The site on this YlxR domain-containing protein posed a mixed chemical problem. Nonpolar side chains from its strands, loops and a helix lay among charged residues and exposed backbone, so a binder had to cover greasy surface without stranding polar groups away from water.

Target sequence: MRTCVGCRSRAVKSELLRVVAGGAGAERALVPDLDGRLPGRGAYLHPSQGCLDQAERRRAFSRALRAEGPLDDLELRRWLAEHEDRPGRPQRPAGTDEGDTT

Starting minibinder, 94 residues: PLFEFINFDNLTDKNLAKYLDYMKKNSDKMPSGTAFFYLMVIVQRGKFESEKVVDQALEFLDIIRKKSKYPSSYLDVMEKLLKKRKKKLKKKKQ

Here is the predicted structure of the unmutated complex.
Amino acid sequence: MRTCVGCRSRAVKSELLRVVAGGAGAERALVPDLDGRLPGRGAYLHPSQGCLDQAERRRAFSRALRAEGPLDDLELRRWLAEHEDRPGRPQRPAGTDEGDTT
Amino acid sequence: PLFEFINFDNLTDKNLAKYLDYMKKNSDKMPSGTAFFYLMVIVQRGKFESEKVVDQALEFLDIIRKKSKYPSSYLDVMEKLLKKRKKKLKKKKQ
Repeated sequence: MRTCVGCRSRAVKSELLRVVAGGAGAERALVPDLDGRLPGRGAYLHPSQGCLDQAERRRAFSRALRAEGPLDDLELRRWLAEHEDRPGRPQRPAGTDEGDTT
Repeated sequence: PLFEFINFDNLTDKNLAKYLDYMKKNSDKMPSGTAFFYLMVIVQRGKFESEKVVDQALEFLDIIRKKSKYPSSYLDVMEKLLKKRKKKLKKKKQ
């Protein structure tokens, strides 16, 4: 069990993405640790734009990763978009909710 | 853009060779963080089925290392993982 740094809910580690601060010098970026083999500090995140947004608002990555400067999330955000926008990302069960037009 | 060119869901040996060739030719245009991101994802998810493609990844790693003014433990870890994969490929030929 680990805590998502975005929504702060506990979840099984297999449901969370481990993220590390990759790069060097002033150009560090959030990088997914897909197999759990990358060394160093990690933070756990639900692989969604919403949890990424919440983590950014809370400055959770800087605290969890002990980073004092900004961490570039551009490539991580693009990577998550491919996973979040996949067909079958439902917000509702089969069929449509009454009054939902999305 | 380089990100849309790379399909992270299909990192077969053939596709890796194509992506690595493209990234090496365009390395001067890649920000440092982007280069680290692509390298780290490719090493973690790539289907390195030939020693040739492992060597291509090591060449890309070396290009990043030469352009970086700072040593990075991530590059050392990535190098070790690639060399371990190469060694494993040699054993599978037995």

All structures and binding effects described here were computed, and none was measured experimentally.

The starting binder met the target through helix 2, helix 4 and its loops. Each trial was compared with the parent, the best design up to that point, and its edits were carried forward only where stated. Edited residues always belong to the binder.

## Trial 1

Asp9Asn and Pro31Asp in the loops accompanied Phe37Tyr in helix 2. Asp9 had formed a salt bridge with target Arg86, Pro31 had grazed target Glu27, and Phe37 had nestled among target Val31, Pro32, Glu75, Leu76 and Trp79. The variant was predicted to be a far worse binder than the parent. No reliable pose emerged, and the edits' effects could not be separated.

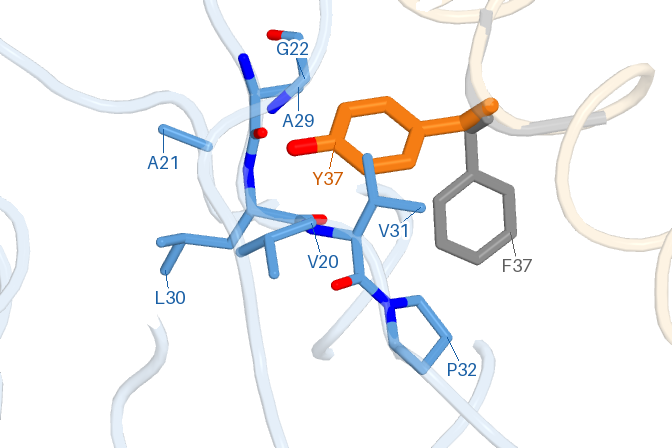
Phe37Tyr overlaid on the parent's pose near target Val20, Val31 and Pro32, with the old side chain gray, the new one orange and target residues blue. In every panel, a dashed line is a polar contact in that particular model; the description keeps to bonds found in a majority of the models.

## Trial 2

Gln44Lys replaced a helix 2 residue that hydrogen-bonded to the target backbone at Pro32 and Leu34 and touched Leu38. Next to the parent, the variant was predicted to bind far worse. Its placement was uncertain, possibly because a positive charge was costly to bury beside these leucines.

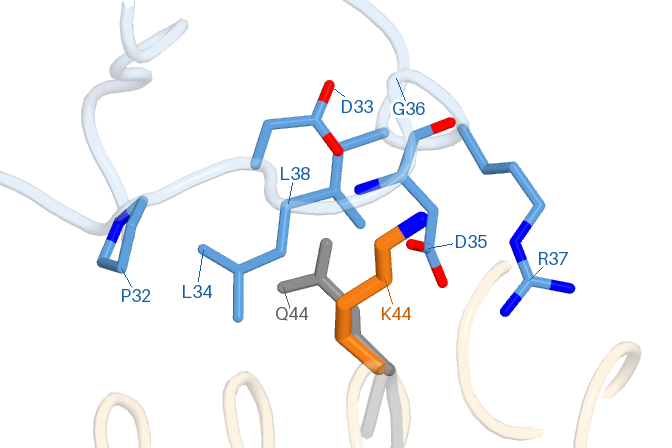
Gln44Lys overlaid on the parent's pose near target Pro32, Leu34 and Leu38.

## Trial 3

Val77Tyr enlarged a helix 4 residue resting on target Pro39. The edit strongly favored predicted binding and was carried forward. Tyr77 covered target Leu38 and Pro39 and hydrogen-bonded to the backbone of Arg37, while binder Tyr38 gained packing and a hydrogen bond with target Glu75. Tyrosine probably suited this target loop by offering a ring to its nonpolar side chains and a hydroxyl to its backbone.

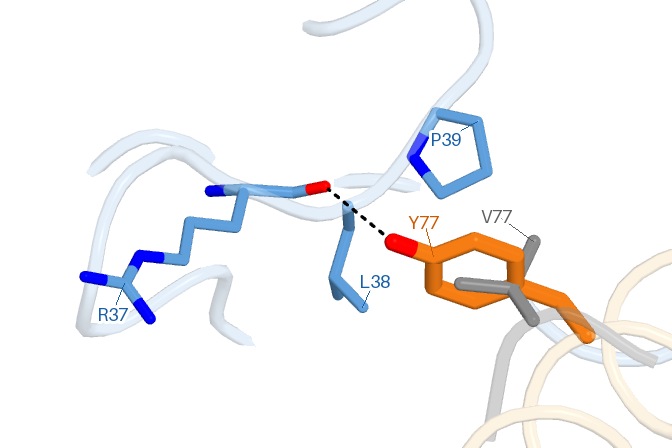
Val77Tyr beside target Arg37, Leu38 and Pro39.

## Trial 4

Phe37Met and Tyr38Trp changed neighbors in helix 2, one seated in the pocket between target Val31 and Trp79, the other hydrogen-bonded to target Glu75. The variant was modelled as a far worse binder than the parent and had no dependable pose. Losing either the ring at 37 or the hydroxyl at 38 could have contributed.

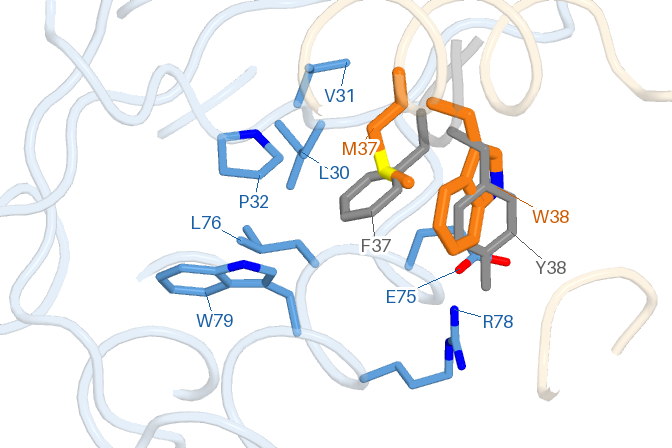
Phe37Met and Tyr38Trp near target Val31, Glu75 and Trp79.

## Trial 5

Phe37Leu and Tyr38Gln altered the same pair, and Pro71Thr changed a loop residue that brushed target Ala24. Relative to the parent, computed binding was far weaker. The complex was poorly defined. Removing two adjacent aromatic rings may have left too little packing surface, although no edit was isolated.

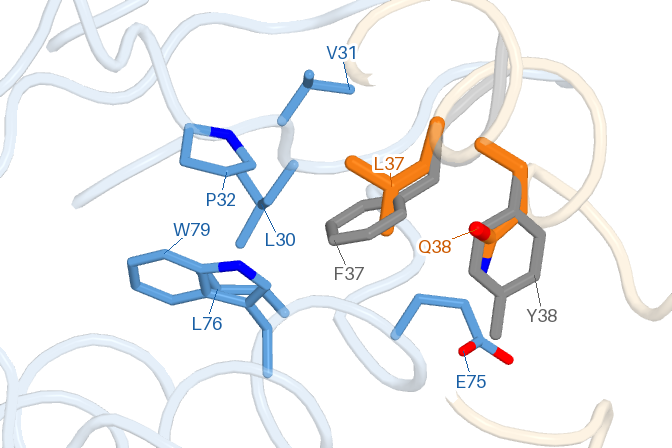
Phe37Leu and Tyr38Gln overlaid on the parent's pose near target Val31, Glu75 and Trp79.

## Trial 6

Tyr38Asn, Val41Tyr and Tyr70Leu were combined. On the target, Tyr38 had engaged Glu75, Val41 of helix 2 had touched Pro32, and loop residue Tyr70 had covered Ala24, Gly25 and Glu27. Together the edits strongly disfavored predicted binding. Tyr41 reached target Leu34 and Trp79, but Asn38 and Leu70 kept only marginal contact, losses that may have outweighed the new packing.

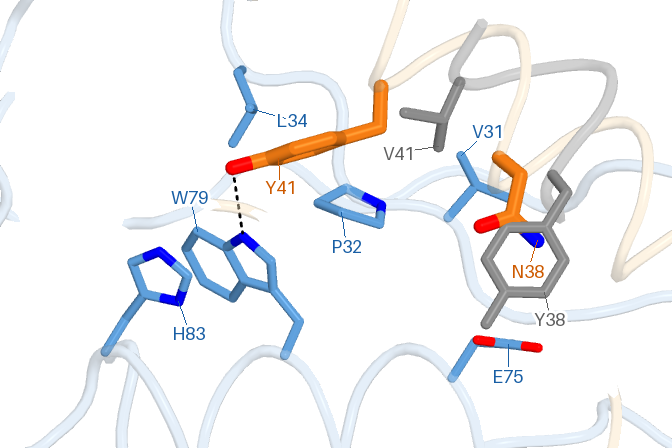
Val41Tyr and Tyr38Asn near target Leu34, Glu75 and Trp79.

## Trial 7

Phe37Tyr alone added a hydroxyl to the ring lying against target Val31, Pro32, Glu75, Leu76 and Trp79. The variant was predicted to be a much poorer binder than the parent. It could not be placed reliably, suggesting that this largely nonpolar pocket lacked room or a partner for the hydroxyl.

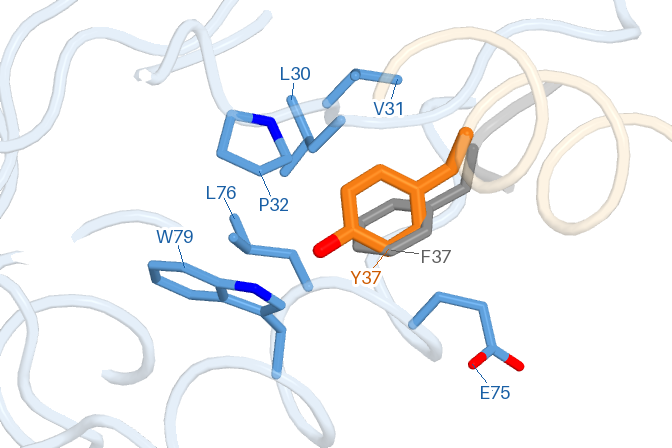
Phe37Tyr overlaid on the parent's pose near target Val31, Leu76 and Trp79.

## Trial 8

Phe37Tyr in the pocket was paired with Gln44Phe, which removed the amide bonded to the target backbone at Pro32 and Leu34. Next to the parent, the variant was expected to bind far worse. No clear pose resulted. Phe37Tyr alone had been enough for such a drop, so the effect of Phe44 remained unknown.

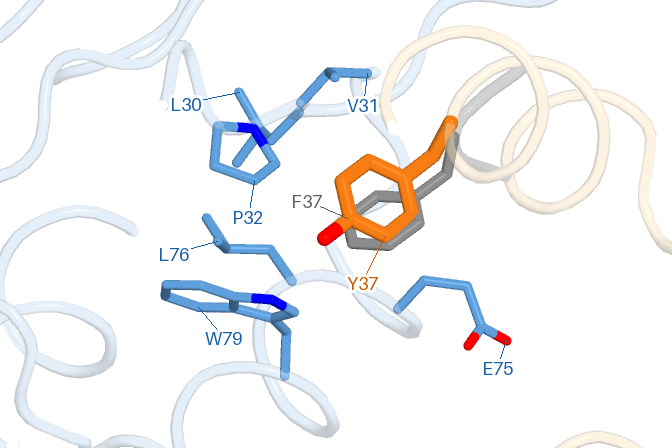
Phe37Tyr overlaid on the parent's pose near target Pro32, Glu75 and Trp79.

## Trial 9

Glu4Ser shortened and neutralized a loop residue that had no lasting target contact. The edit had a roughly neutral influence on predicted binding and was not retained. Ser4 only skimmed target Arg78, consistent with a peripheral role. Binder Phe8 gained packing with target His83, and binder Gln44 a hydrogen bond to target Asp33, without evident benefit.

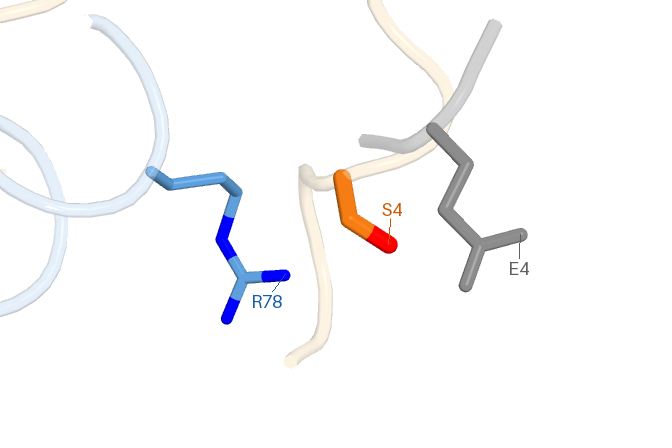
Glu4Ser beside target Arg78.

## Trial 10

Pro31Arg and Thr34Ile accompanied the pocket edit Phe37Tyr. Pro31 had made no persistent contact in this parent, while Thr34 of helix 2 had leaned on target Glu75. The variant was computed to be a far worse binder than the parent. Its pose was unresolved, and the added edits apparently could not offset the hydroxyl at 37.

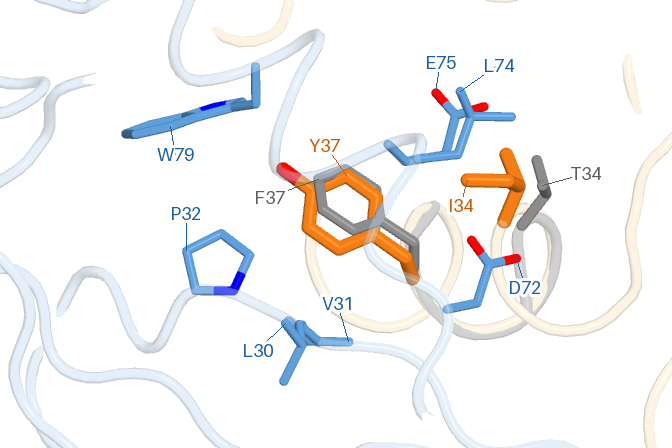
Phe37Tyr and Thr34Ile overlaid on the parent's pose near target Val31, Asp72 and Glu75.

## Trial 11

Glu4Ser, at the interface margin, was combined with Met40Ala, which trimmed a helix 2 side chain lying on target Gly22 and Val31. Compared with the parent, the variant was predicted to bind better, and both edits were kept. Ala40 scarcely reached target Val31 and Leu38, and the Ser4 backbone hydrogen-bonded to target Arg78. Binder Phe8 and Ser73 gained packing with target Glu82 and Pro39, respectively, while binder Tyr74 lost target Val20 and Pro39. Since Glu4Ser alone had been neutral, Met40Ala probably mattered, alone or jointly, perhaps by letting the binder settle differently.

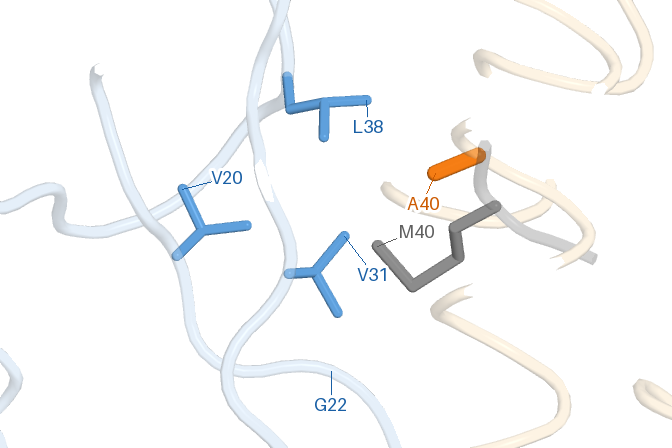
Met40Ala near target Gly22, Val31 and Leu38.

## Trial 12

Asp9Asn, Pro31Ser and Gln44Ile came together. Asp9 had hydrogen-bonded to target His83 but lay near the like charge of Glu82. Pro31 had touched target Glu27, and Gln44 had bonded to the target backbone at Pro32, Leu34 and Asp35. The edits favored predicted binding and were all carried forward.

Asn9 kept the His83 bond, added one to the backbone of target Glu82 and touched Arg86. Ser31 stayed against Glu27, and Ile44 lay on target Leu34, Asp35 and Leu38. Target Asp35 exchanged a salt bridge with binder Arg45 for a hydrogen bond with binder Tyr77. Relief of repulsion and nonpolar packing were both plausible causes, but neither was isolated.

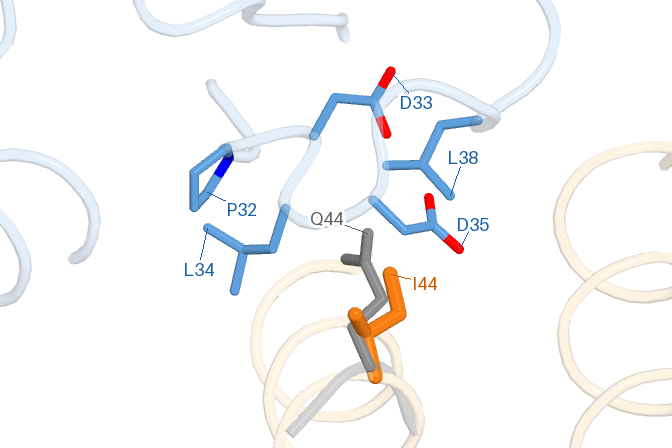
Gln44Ile beside target Leu34, Asp35 and Leu38.

## Trial 13

Phe36Ile replaced a helix 2 ring lying over target Gly22 and Gly23. The variant was predicted to be a far worse binder than the parent. Ile36 touched the same glycines, but the binder shifted, and its Phe3, Ile6 and Phe8 lost contacts with target Arg78. A flat ring probably fitted this bare backbone better than a branched side chain did.

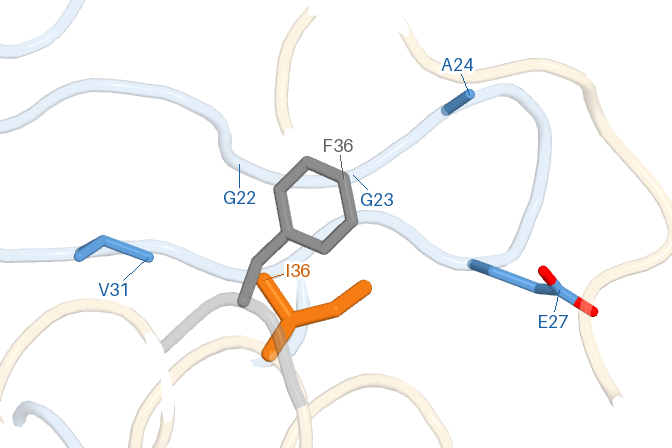
Phe36Ile over target Gly22 and Gly23.

## Trial 14

Phe37Lys exchanged the ring among target Val31, Pro32, Glu75, Leu76 and Trp79 for a flexible, charged side chain. Next to the parent, modelled binding was far weaker. No trustworthy pose was found. Any attraction to Glu75 apparently could not repay losing the ring and burying a charge.

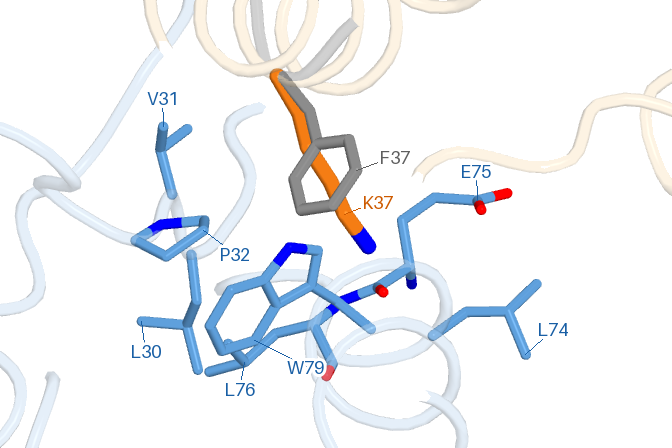
Phe37Lys overlaid on the parent's pose near target Val31, Glu75 and Trp79.

## Trial 15

Ile6Val and Asn7Ser in the N-terminal loop joined Arg45Trp in helix 2. The Ile6 backbone had bonded to target Arg78, Asn7 had grazed target Glu82, and Arg45 had rested on target Leu34. The combination strongly disfavored predicted binding. Those contacts persisted and Trp45 also reached target Trp79, though binder Tyr77 lost its packing against target Asp35. These modest changes did not explain so large a drop.

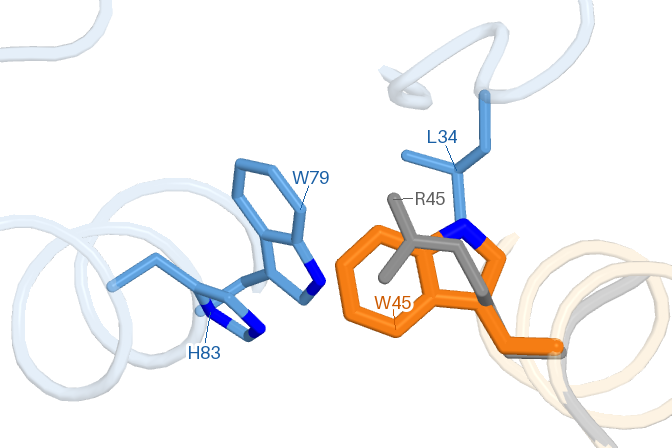
Arg45Trp near target Leu34, Trp79 and His83.

## Trial 16

Phe37Tyr was applied to the current parent, whose Phe37 still occupied the pocket between target Val31 and Trp79. The variant was expected to be a far worse binder than the parent. It lacked a credible pose, suggesting that the edits retained since trial 7 had not made the hydroxyl acceptable.

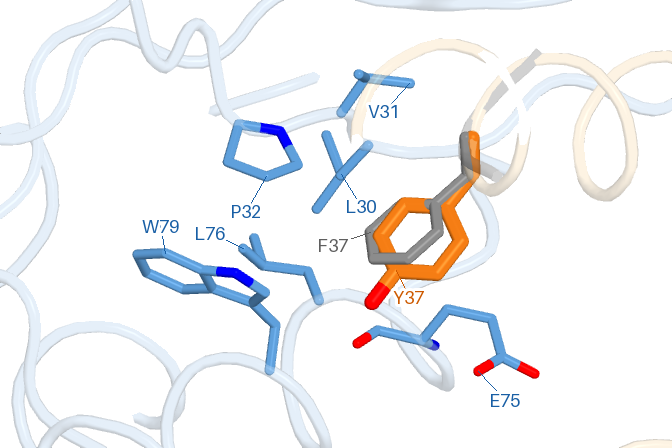
Phe37Tyr overlaid on the parent's pose near target Val31, Pro32 and Leu76.

## Trial 17

Asn9Trp, Phe37Asn and Val41Trp were combined. Asn9 had bonded to target Glu82 and His83, Phe37 had filled the pocket, and Val41 had lightly touched target Pro32, Leu34 and Trp79. Against the parent, the variant was predicted to bind far worse. Its placement was unreliable. A small polar residue in the pocket was a plausible cause, though either tryptophan could have contributed.

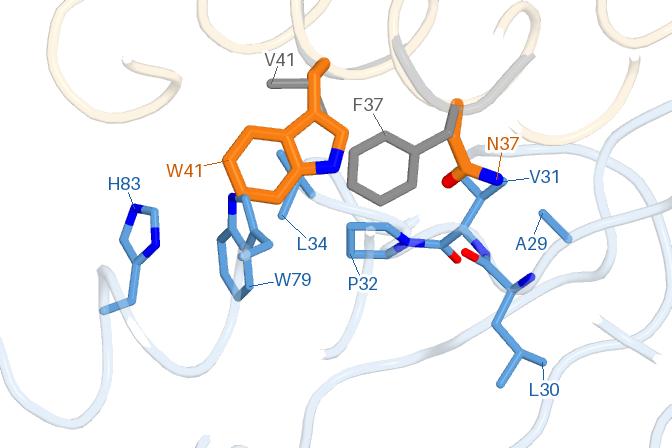
Phe37Asn and Val41Trp overlaid on the parent's pose near target Pro32, Leu34 and Trp79.

## Trial 18

Thr34Tyr changed a residue just within reach of target Ala29 and Asp72, and Phe36Ile replaced the ring over target Gly22 and Gly23. The pair strongly disfavored computed binding, leaving no well-defined pose. Phe36Ile had been damaging alone, so the role of Tyr34 was unclear.

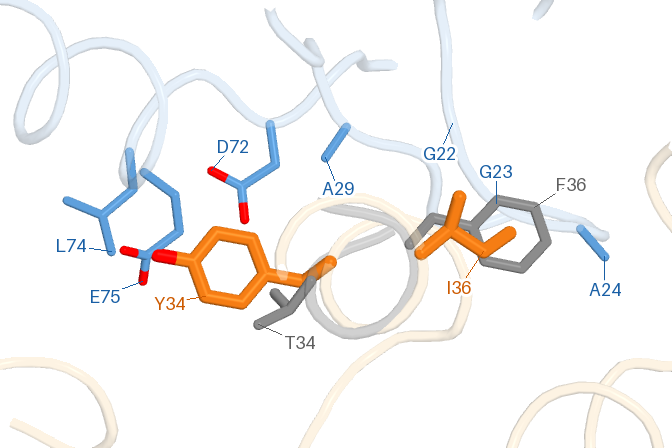
Thr34Tyr and Phe36Ile overlaid on the parent's pose near target Gly22, Gly23 and Asp72.

## Trial 19

Ser31Thr and Ser32Thr added methyl groups where helix 2 began. Ser31 had touched target Glu27, while Ser32 had met target Gly23 and bonded to the Ala24 backbone. The variant was predicted to be a far worse binder than the parent. Thr31 only brushed target Asp72, and Thr32 packed against and hydrogen-bonded to Glu27 instead of its former partners. Branching at either position may have disturbed a close fit to this target loop.

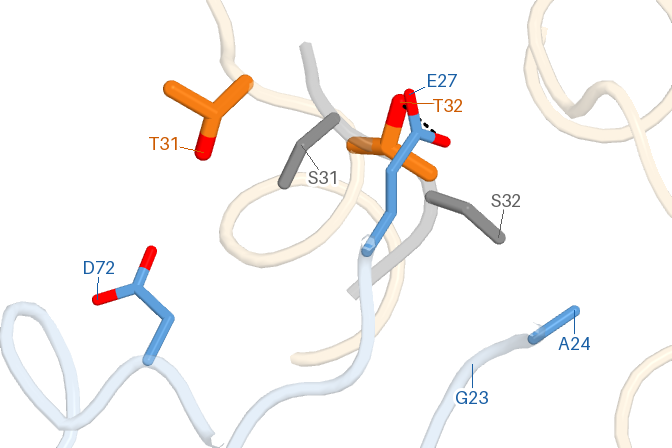
Ser31Thr and Ser32Thr near target Gly23, Ala24, Glu27 and Asp72.

## The resulting design and the target's preferences

The best design overall came from trial 12 and was predicted to bind far better than the start. It carried Glu4Ser, Asp9Asn, Pro31Ser, Met40Ala, Gln44Ile and Val77Tyr.

Final sequence: PLFSFINFNNLTDKNLAKYLDYMKKNSDKMSSGTAFFYLAVIVIRGKFESEKVVDQALEFLDIIRKKSKYPSSYLDYMEKLLKKRKKKLKKKKQ

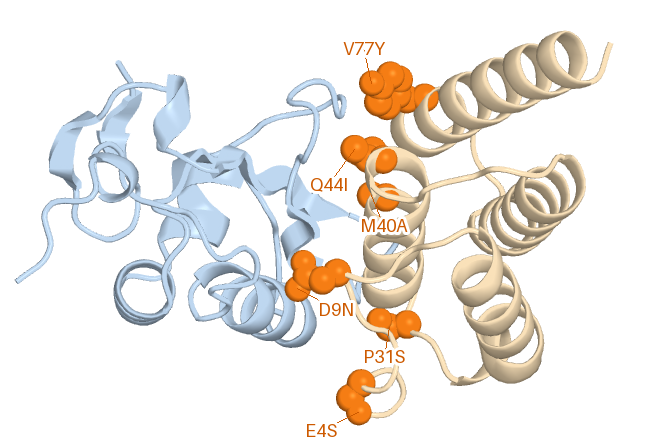
The whole final complex, with the target pale blue, the binder pale orange and side chains differing from the start as orange spheres.

The predictions favored an interface built on aromatic binder residues: Phe37 in the pocket between target Val31 and Trp79, Phe36 over target Gly22 and Gly23, and Tyr77 along target Arg37 to Pro39. Evidence from combined edits also supported a small residue at 40, serines at 31 and 32, isoleucine at 44, Tyr38 beside target Glu75, and a neutral amide at 9 near target Glu82. In the best design, the backbone of the binder's N-terminal loop held target Arg78.

The predictions disfavored a hydroxyl or positive charge at binder position 37, lysine at 44, isoleucine at 36, and paired threonines at 31 and 32. Every variant that gave up Phe37 was predicted to bind far worse, whatever else it carried.